# Reading a minibinder interface on an XkdX family protein

The target is an XkdX family protein from Paenibacillaceae, possibly a single domain of it. The site consists mainly of its N-terminal tail and the helix that follows, with neighboring loops and helices around the edge.

Target sequence: MAIINSLKIAYATAIYRHGTKTFPEIFANYVEPVKEYAAVEYDNITLDRALASGWITQEEYDATVALKEAAAIGGDGSS

Starting binder, 94 residues: QSLAAPLASLAKKGKPSSADAIVAALASMPIVEDAFNPNPPGVARALPSGTRAARRRELRRNIRERRRLARQASRGSSARRRLERLVRRLERRL

Backbone model:
């Protein structure tokens, strides 16, 4: 099933910014795309707040931060 | 001399389309403007954002996609009607 961009953005907003949905509540094929979106689009303060607020688990937070760091490293070839 | 009404067509209604599922999910989350708001409620610092023009283009793209999806959903469903109302409100805010 193709990922609908507007739904991906809506899920990311609800999970990381509003705390009105959790990852078990969304379509399973959106879980990784939503984390990838959040890793690119949200700053560390937003991700830290979502964890501190209990909206995402430590495991979900760690996965998002790892994606964020991988995107930063791979973007220009720097090591 | 009694006549019985057939009920044969009811068995075919059990499986929602993927469009119906997507539209129901979108209709349950009415806040689209907040995804593009640089200073959303409850955030201490503004999220990174592009220019005002870039945000409007992305909001327009999001609105068009939602309208297209609504047209693919079952006619007369409450989720489709709700999504169409939300889209109309967003268009007035552009």
């Amino acid at each position: 099933m193709a990922i609908i961009n507007s739904l991906k953005i809506a899920y990311a907003t609800a999970i990381y910014r509003h705390g009105t949905k959790t990852f078990p509540e969304i379509f399973a094929n959106y879980v990784e795309p939503v984390k990838e979106y959040a890793a690119v689009e949200y700053d560390n303060i937003t991700l830290d707040r979502a964890l501190a607020s209990g909206w995402i688990t430590q495991e979900e937070y760690d996965a998002t931060v790892a994606l964020k760091e991988a995107a930063a490293i791979g973007g220009d070839g720097s090591s | 001399q009694s006549l019985a009404a057939p009920l044969a067509s009811l068995a075919k209604k059990g499986k929602p389309s993927s469009a119906d599922a997507i539209v129901a999910a979108l209709a349950s989350m009415p806040i689209v403007e907040d995804a593009f708001n640089p200073n959303p409620p409850g955030v201490a610092r503004a999220l990174p954002s592009g220019t005002r023009a870039a945000r409007r283009r992305e909001l327009r793209r999001n609105i068009r996609e939602r309208r297209r999806l609504a047209r693919q959903a079952s006619r007369g469903s409450s989720a489709r009607r709700r999504l169409e109302r939300l889209v109309r409100r967003l268009e007035r805010r552009l």

All structures and binding changes here are computational predictions, not observations. Each candidate is built on and compared with the template, the best design so far. Substitutions come in pairs, so neither partner can take sole credit or blame. Residues belong to the binder unless marked as the target's.

## The central loops and flanking helices

What p.Ser28Gly/p.Pro40Trp does to predicted binding is reduce it sharply. In the template, Ser28 of helix 2 grazes target Lys21, and loop residue Pro40 rests against target Arg17. The candidate has no reliable bound pose. Glycine may loosen the helix, and tryptophan may be too bulky for the loop.

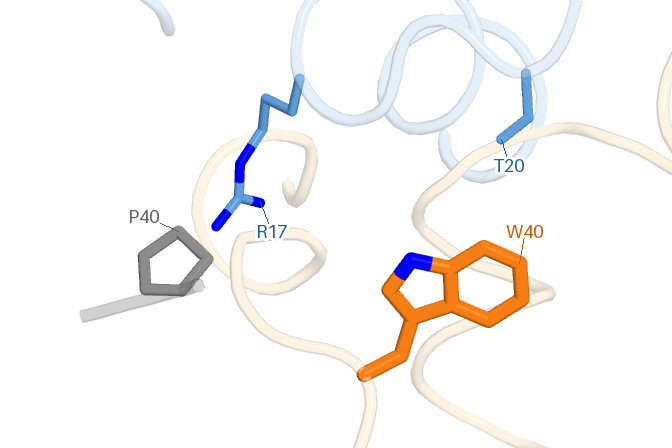
The p.Pro40Trp substitution overlaid on the template's pose near target Arg17 and Thr20, with the old side chain gray, the new one orange and target residues blue. Each close-up shows one of several predicted models, with close polar atoms joined by dashes; a bond that most other predictions lack is treated as absent in the text.

In silico, the affinity of p.Pro40Trp/p.Leu47Tyr falls far below the template's, again without a dependable pose. Loop residue Leu47 only brushes target Tyr42 to begin with. The tryptophan shared with the previous candidate is therefore the natural suspect, although it is never tried alone.

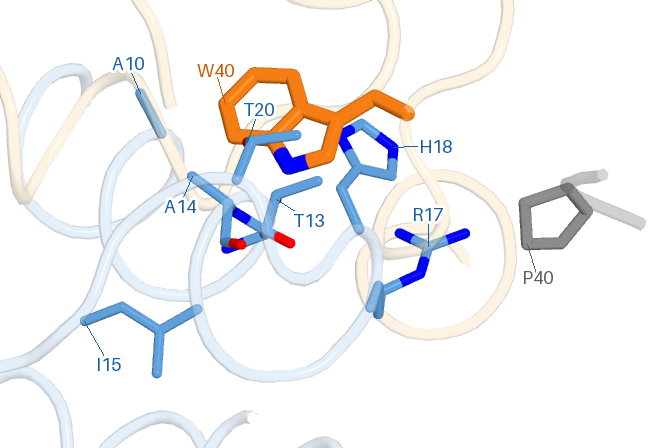
The p.Pro40Trp substitution overlaid on the template's pose near target Thr13, Ala14, Arg17 and His18.

The p.Leu26Phe/p.Pro48Asn candidate is expected to lose much of its affinity, and it cannot be docked with confidence. Leu26 in helix 2 lies against target Leu7, whereas loop residue Pro48 makes no lasting contact. A rigid aromatic ring may fit poorly where two leucines meet, or the loop may miss its proline.

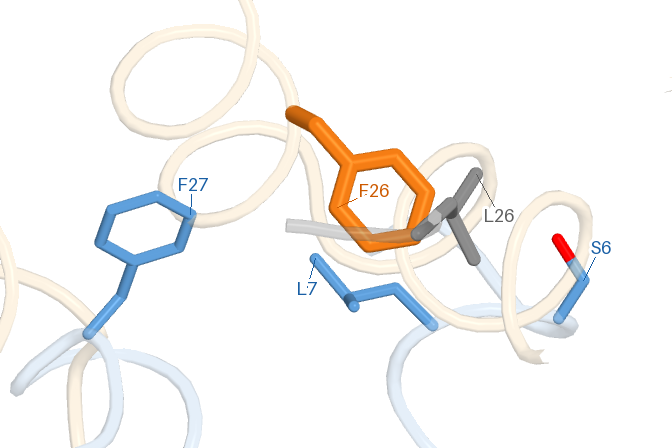
The p.Leu26Phe substitution overlaid on the template's pose beside target Ser6, Leu7 and Phe27.

The modelled outcome of p.Pro40Arg/p.Glu65Ala is a strongly destabilized complex, with no trustworthy pose. Glu65 in helix 4 touches target Ile4 and hydrogen-bonds to the side chain and backbone of target Ser6, bonds that a methyl group cannot make. Arginine at 40 would also bring positive charge near target Arg17.

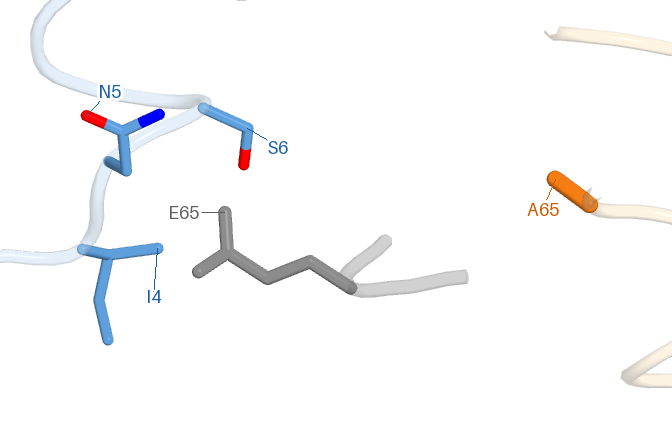
The p.Glu65Ala substitution overlaid on the template's pose beside target Ile4, Asn5 and Ser6.

## The target's N-terminus and its neighbors

With p.Ser17Gln/p.Arg66Leu, predicted binding improves greatly, and this candidate becomes the template. Loop residue Ser17 has no stable partner. Gln17 lies against target Phe27, hydrogen-bonds to target Asn29 and forms a backbone-to-backbone hydrogen bond with target Met1, so its longer polar side chain plausibly spans a gap that serine cannot.

Leu66 in helix 4 keeps the arginine's contact with target Ser6, without the charge. Elsewhere, Pro16 replaces Ser18 against target Met1, Ile31 gains target Ala14, and Ala35 gains target Ile9.

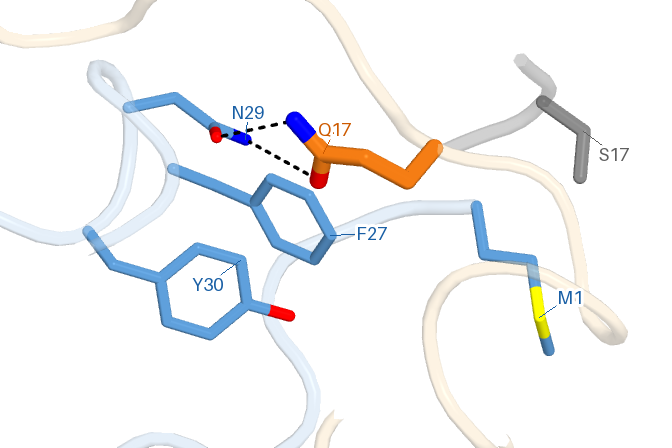
The p.Ser17Gln substitution near target Met1, Phe27, Asn29 and Tyr30, with the old binder overlaid on the new pose.

The computed affinity of p.Ile22Pro/p.Ala44Gln declines steeply. Ile22 in helix 2 sits against target Ile4, Leu7 and Tyr30; proline keeps the first two and trades Tyr30 for Phe27. In the loop, Gln44 gives up alanine's packing on target Tyr42 for glancing contacts. Although Asp34 gains target His18, Pro16 and Gln17 lose their hold on target Met1, and Gln17 leaves target Phe27. Proline may distort the helix and displace the loop before it.

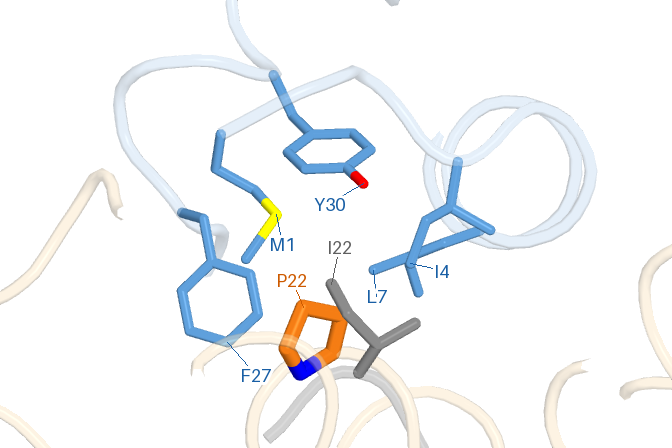
The p.Ile22Pro substitution among target Ile4, Leu7, Phe27 and Tyr30.

The p.Ala21Trp/p.Glu65Ser candidate is predicted to bind far more weakly, and no convincing pose emerges. Ala21 in helix 2 just reaches target Phe27, where tryptophan may not find room. Glu65 in this template hydrogen-bonds to the backbone of target Asn5 as well as to target Ser6. Serine is polar but probably too short to do the same.

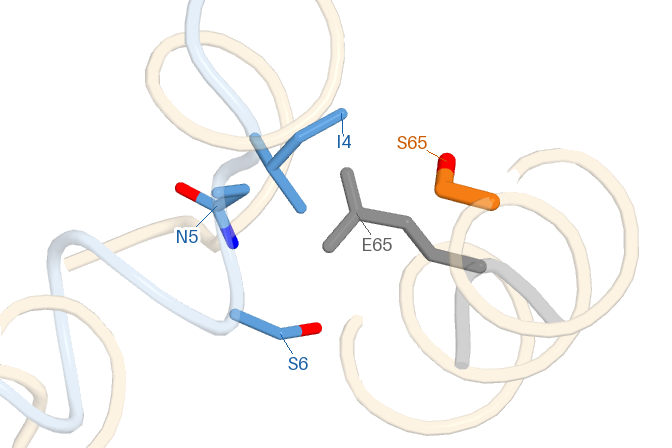
The p.Glu65Ser substitution overlaid on the template's pose beside target Ile4, Asn5 and Ser6.

In the model, p.Ile22Phe/p.Gln72Phe severely destabilizes the complex. Phe22 keeps isoleucine's partners and adds target Phe27, while Phe72 in helix 4 loses glutamine's faint touch on target Met1. Once again, Pro16 and Gln17 let go of target Met1, and Gln17 of target Phe27. The ring seems to gain local contact at the expense of the neighboring loop.

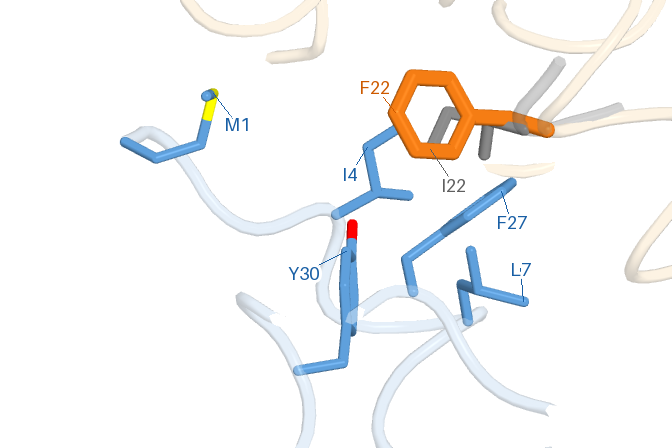
The p.Ile22Phe substitution among target Ile4, Leu7, Phe27 and Tyr30.

The effect of p.Phe36Met/p.Leu66Glu on predicted binding is a large reduction, leaving the pose uncertain. Phe36 in helix 3 covers target Ser6 and Ile9, and Leu66 also meets target Ser6. Flexible methionine may replace the flat ring poorly, and glutamate puts a negative charge right beside Glu65.

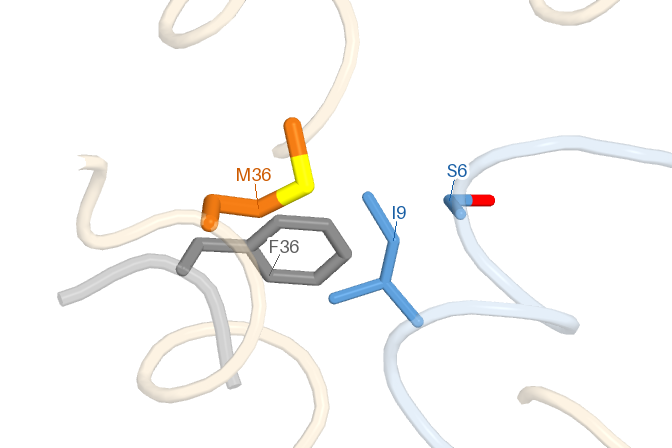
The p.Phe36Met substitution beside target Ser6 and Ile9.

In silico, affinity drops far below the template's for p.Gln17Tyr/p.Glu65Met, which has no well-defined pose. Both substitutions alter hydrogen-bonding side chains. Tyrosine is unlikely to reproduce the geometry of glutamine's bond to target Asn29, and methionine has glutamate's length but lacks the carboxylate that engages target Asn5 and Ser6.

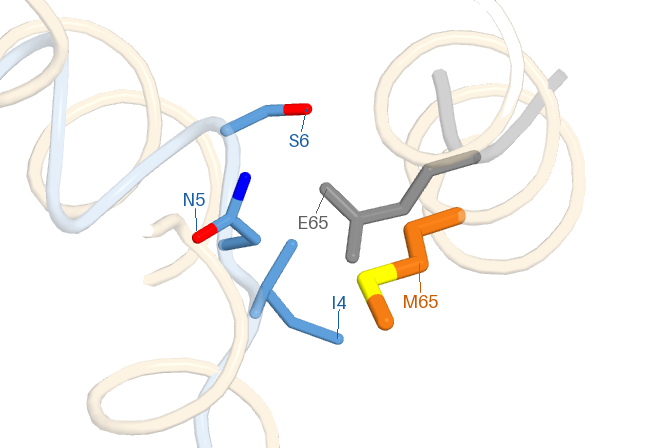
The p.Glu65Met substitution overlaid on the template's pose beside target Ile4, Asn5 and Ser6.

## Along the target's first helix

The p.Ile31Gly/p.Pro41Gln candidate is expected to gain affinity, and it becomes the template. Loop residue Ile31 lies against target Thr13, Ala14 and His18, whereas glycine merely skims His18. Position 41 has no steady partner before or after. However, Asp34 now settles against target His18, and Val43 against target Tyr42. The local contacts do not explain the gain; perhaps more flexible loops let their neighbors seat better.

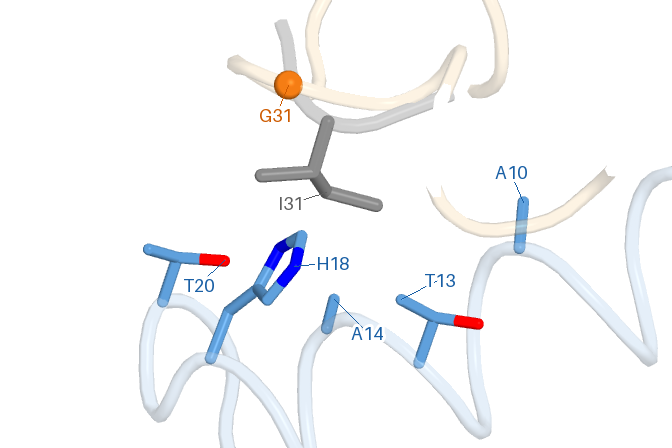
The p.Ile31Gly substitution near target Thr13, Ala14 and His18.

The computed outcome of p.Leu26Arg/p.Arg45Ile is a much less stable complex, without a credible pose. Arginine brings charge to the nonpolar contact between Leu26 and target Leu7. Isoleucine, in turn, cannot keep the salt bridge from loop residue Arg45 to target Glu41. Either could be costly.

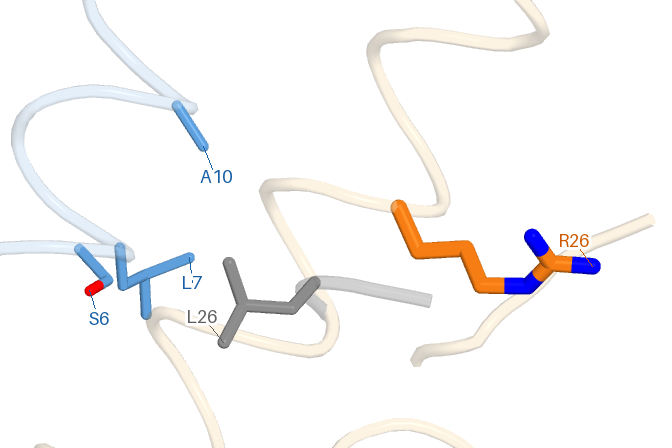
The p.Leu26Arg substitution overlaid on the template's pose beside target Ser6, Leu7 and Ala10.

## The patch around the target's Ile4 and the bordering loops

What p.Ile22Phe/p.Glu65His does to modelled binding is weaken it greatly, and no pose is reliable. Phenylalanine again enlarges the side chain facing target Ile4 and Leu7. Histidine can form hydrogen bonds, but probably cannot match the carboxylate's arrangement at target Ser6.

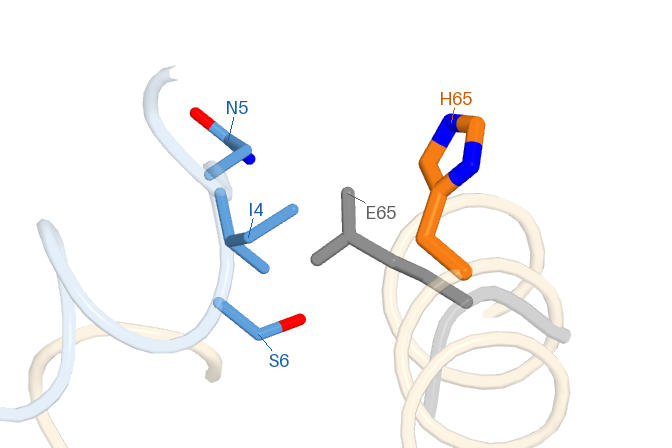
The p.Glu65His substitution overlaid on the template's pose beside target Ile4, Asn5 and Ser6.

The predicted affinity of p.Gln17Phe/p.Gln72Ala declines sharply, with no secure pose. Phenylalanine might pack with target Phe27, but its ring cannot take over the hydrogen bond to target Asn29. Since Gln72 only grazes target Met1, position 17 is the likelier cause.

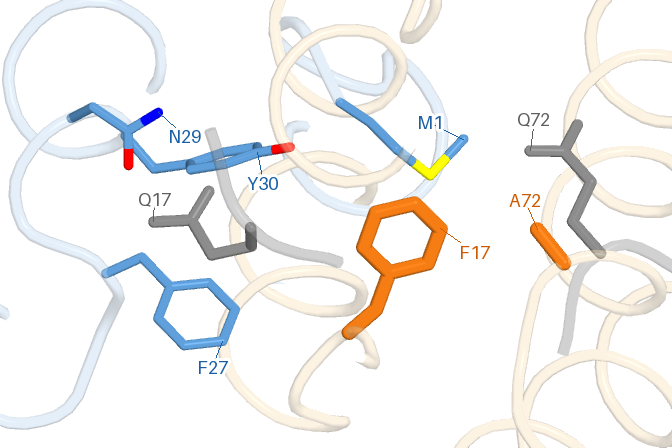
The p.Gln17Phe/p.Gln72Ala substitutions overlaid on the template's pose near target Met1, Phe27, Asn29 and Tyr30.

The p.Ser18Phe/p.Pro30Thr candidate is expected to lose a great deal of affinity, and its placement on the target is unresolved. Ser18 lightly touches target Met1, and Pro30 rests on target Thr20. A large ring may crowd the loop that carries Gln17, while threonine removes proline's backbone restraint from another loop.

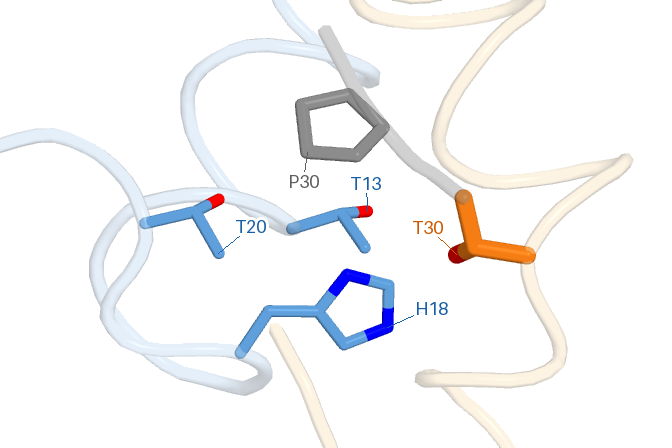
The p.Pro30Thr substitution overlaid on the template's pose near target Thr13, His18 and Thr20.

In the model, p.Ile22Val/p.Pro40Ala stabilizes the complex, and it becomes the template. Valine keeps isoleucine's contacts with target Ile4 and Leu7 and adds target Met1. Alanine gives up what is by now a marginal contact with target Arg17.

Ala19 gains target Met1, Leu26 gains target Ser6, and Ala44 gains target Thr46. Against this, Asp34 loses its salt bridge to target Arg17, Ala35 leaves target Ala10, and Val43 leaves target Tyr42. The slightly smaller valine may let helix 2 nestle closer to the target's N-terminus.

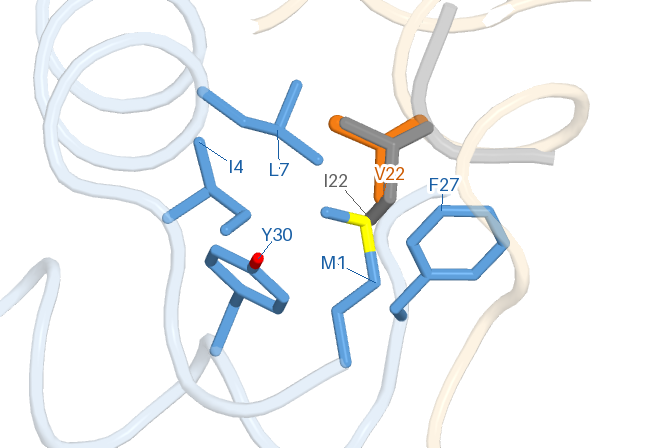
The p.Ile22Val substitution among target Met1, Ile4, Leu7, Phe27 and Tyr30.

## The interface as a whole

The best design carries p.Ser17Gln/p.Ile22Val/p.Ile31Gly/p.Pro40Ala/p.Pro41Gln/p.Arg66Leu. It is predicted to bind far better than the starting design, with a confidently modelled interface.

Final sequence: QSLAAPLASLAKKGKPQSADAVVAALASMPGVEDAFNPNAQGVARALPSGTRAARRRELRRNIRELRRLARQASRGSSARRRLERLVRRLERRL

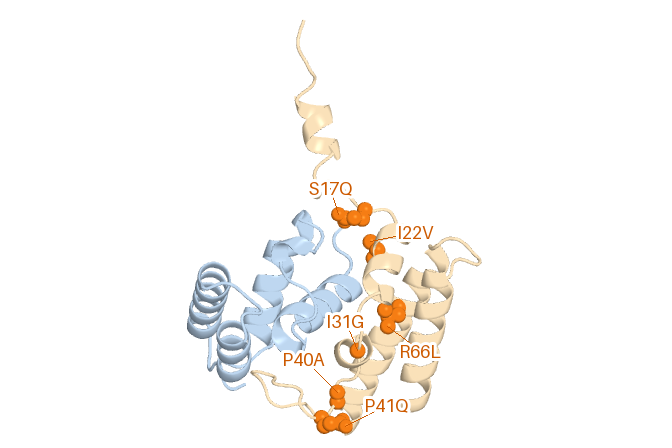
The whole final complex, with the target pale blue, the binder pale orange and side chains that differ from the start shown as orange spheres.

The predictions favor a nonpolar core of modestly sized side chains. Val22, Ala25, Leu26 and Leu69 together cover target Met1, Ile4 and Leu7. Further along the target's helix, Met29 meets Ala10, Tyr11 and Ala14, and binder Phe36 covers target Ser6, Ile9 and Ala10.

Around that core, they favor polar groups with the right reach. Gln17 ties down target Met1 and Asn29, Asp34 hydrogen-bonds to target Arg17 and His18, and Glu65 ends up bonded to target Asn5. Every candidate that replaces Glu65 fares far worse. The backbones of Ala44 and Ala46 add bonds to target Asp43 and Glu41, respectively. The best design also has an uncharged leucine at 66 and small residues at 31 and 40.

With the caution that no substitution is tested alone, the predictions argue against aromatic rings at 17, 22 and 26, proline at 22, arginine at 26, glutamate at 66 and large side chains at 40. This target appears to prefer a close fit and well-placed hydrogen bonds to added bulk.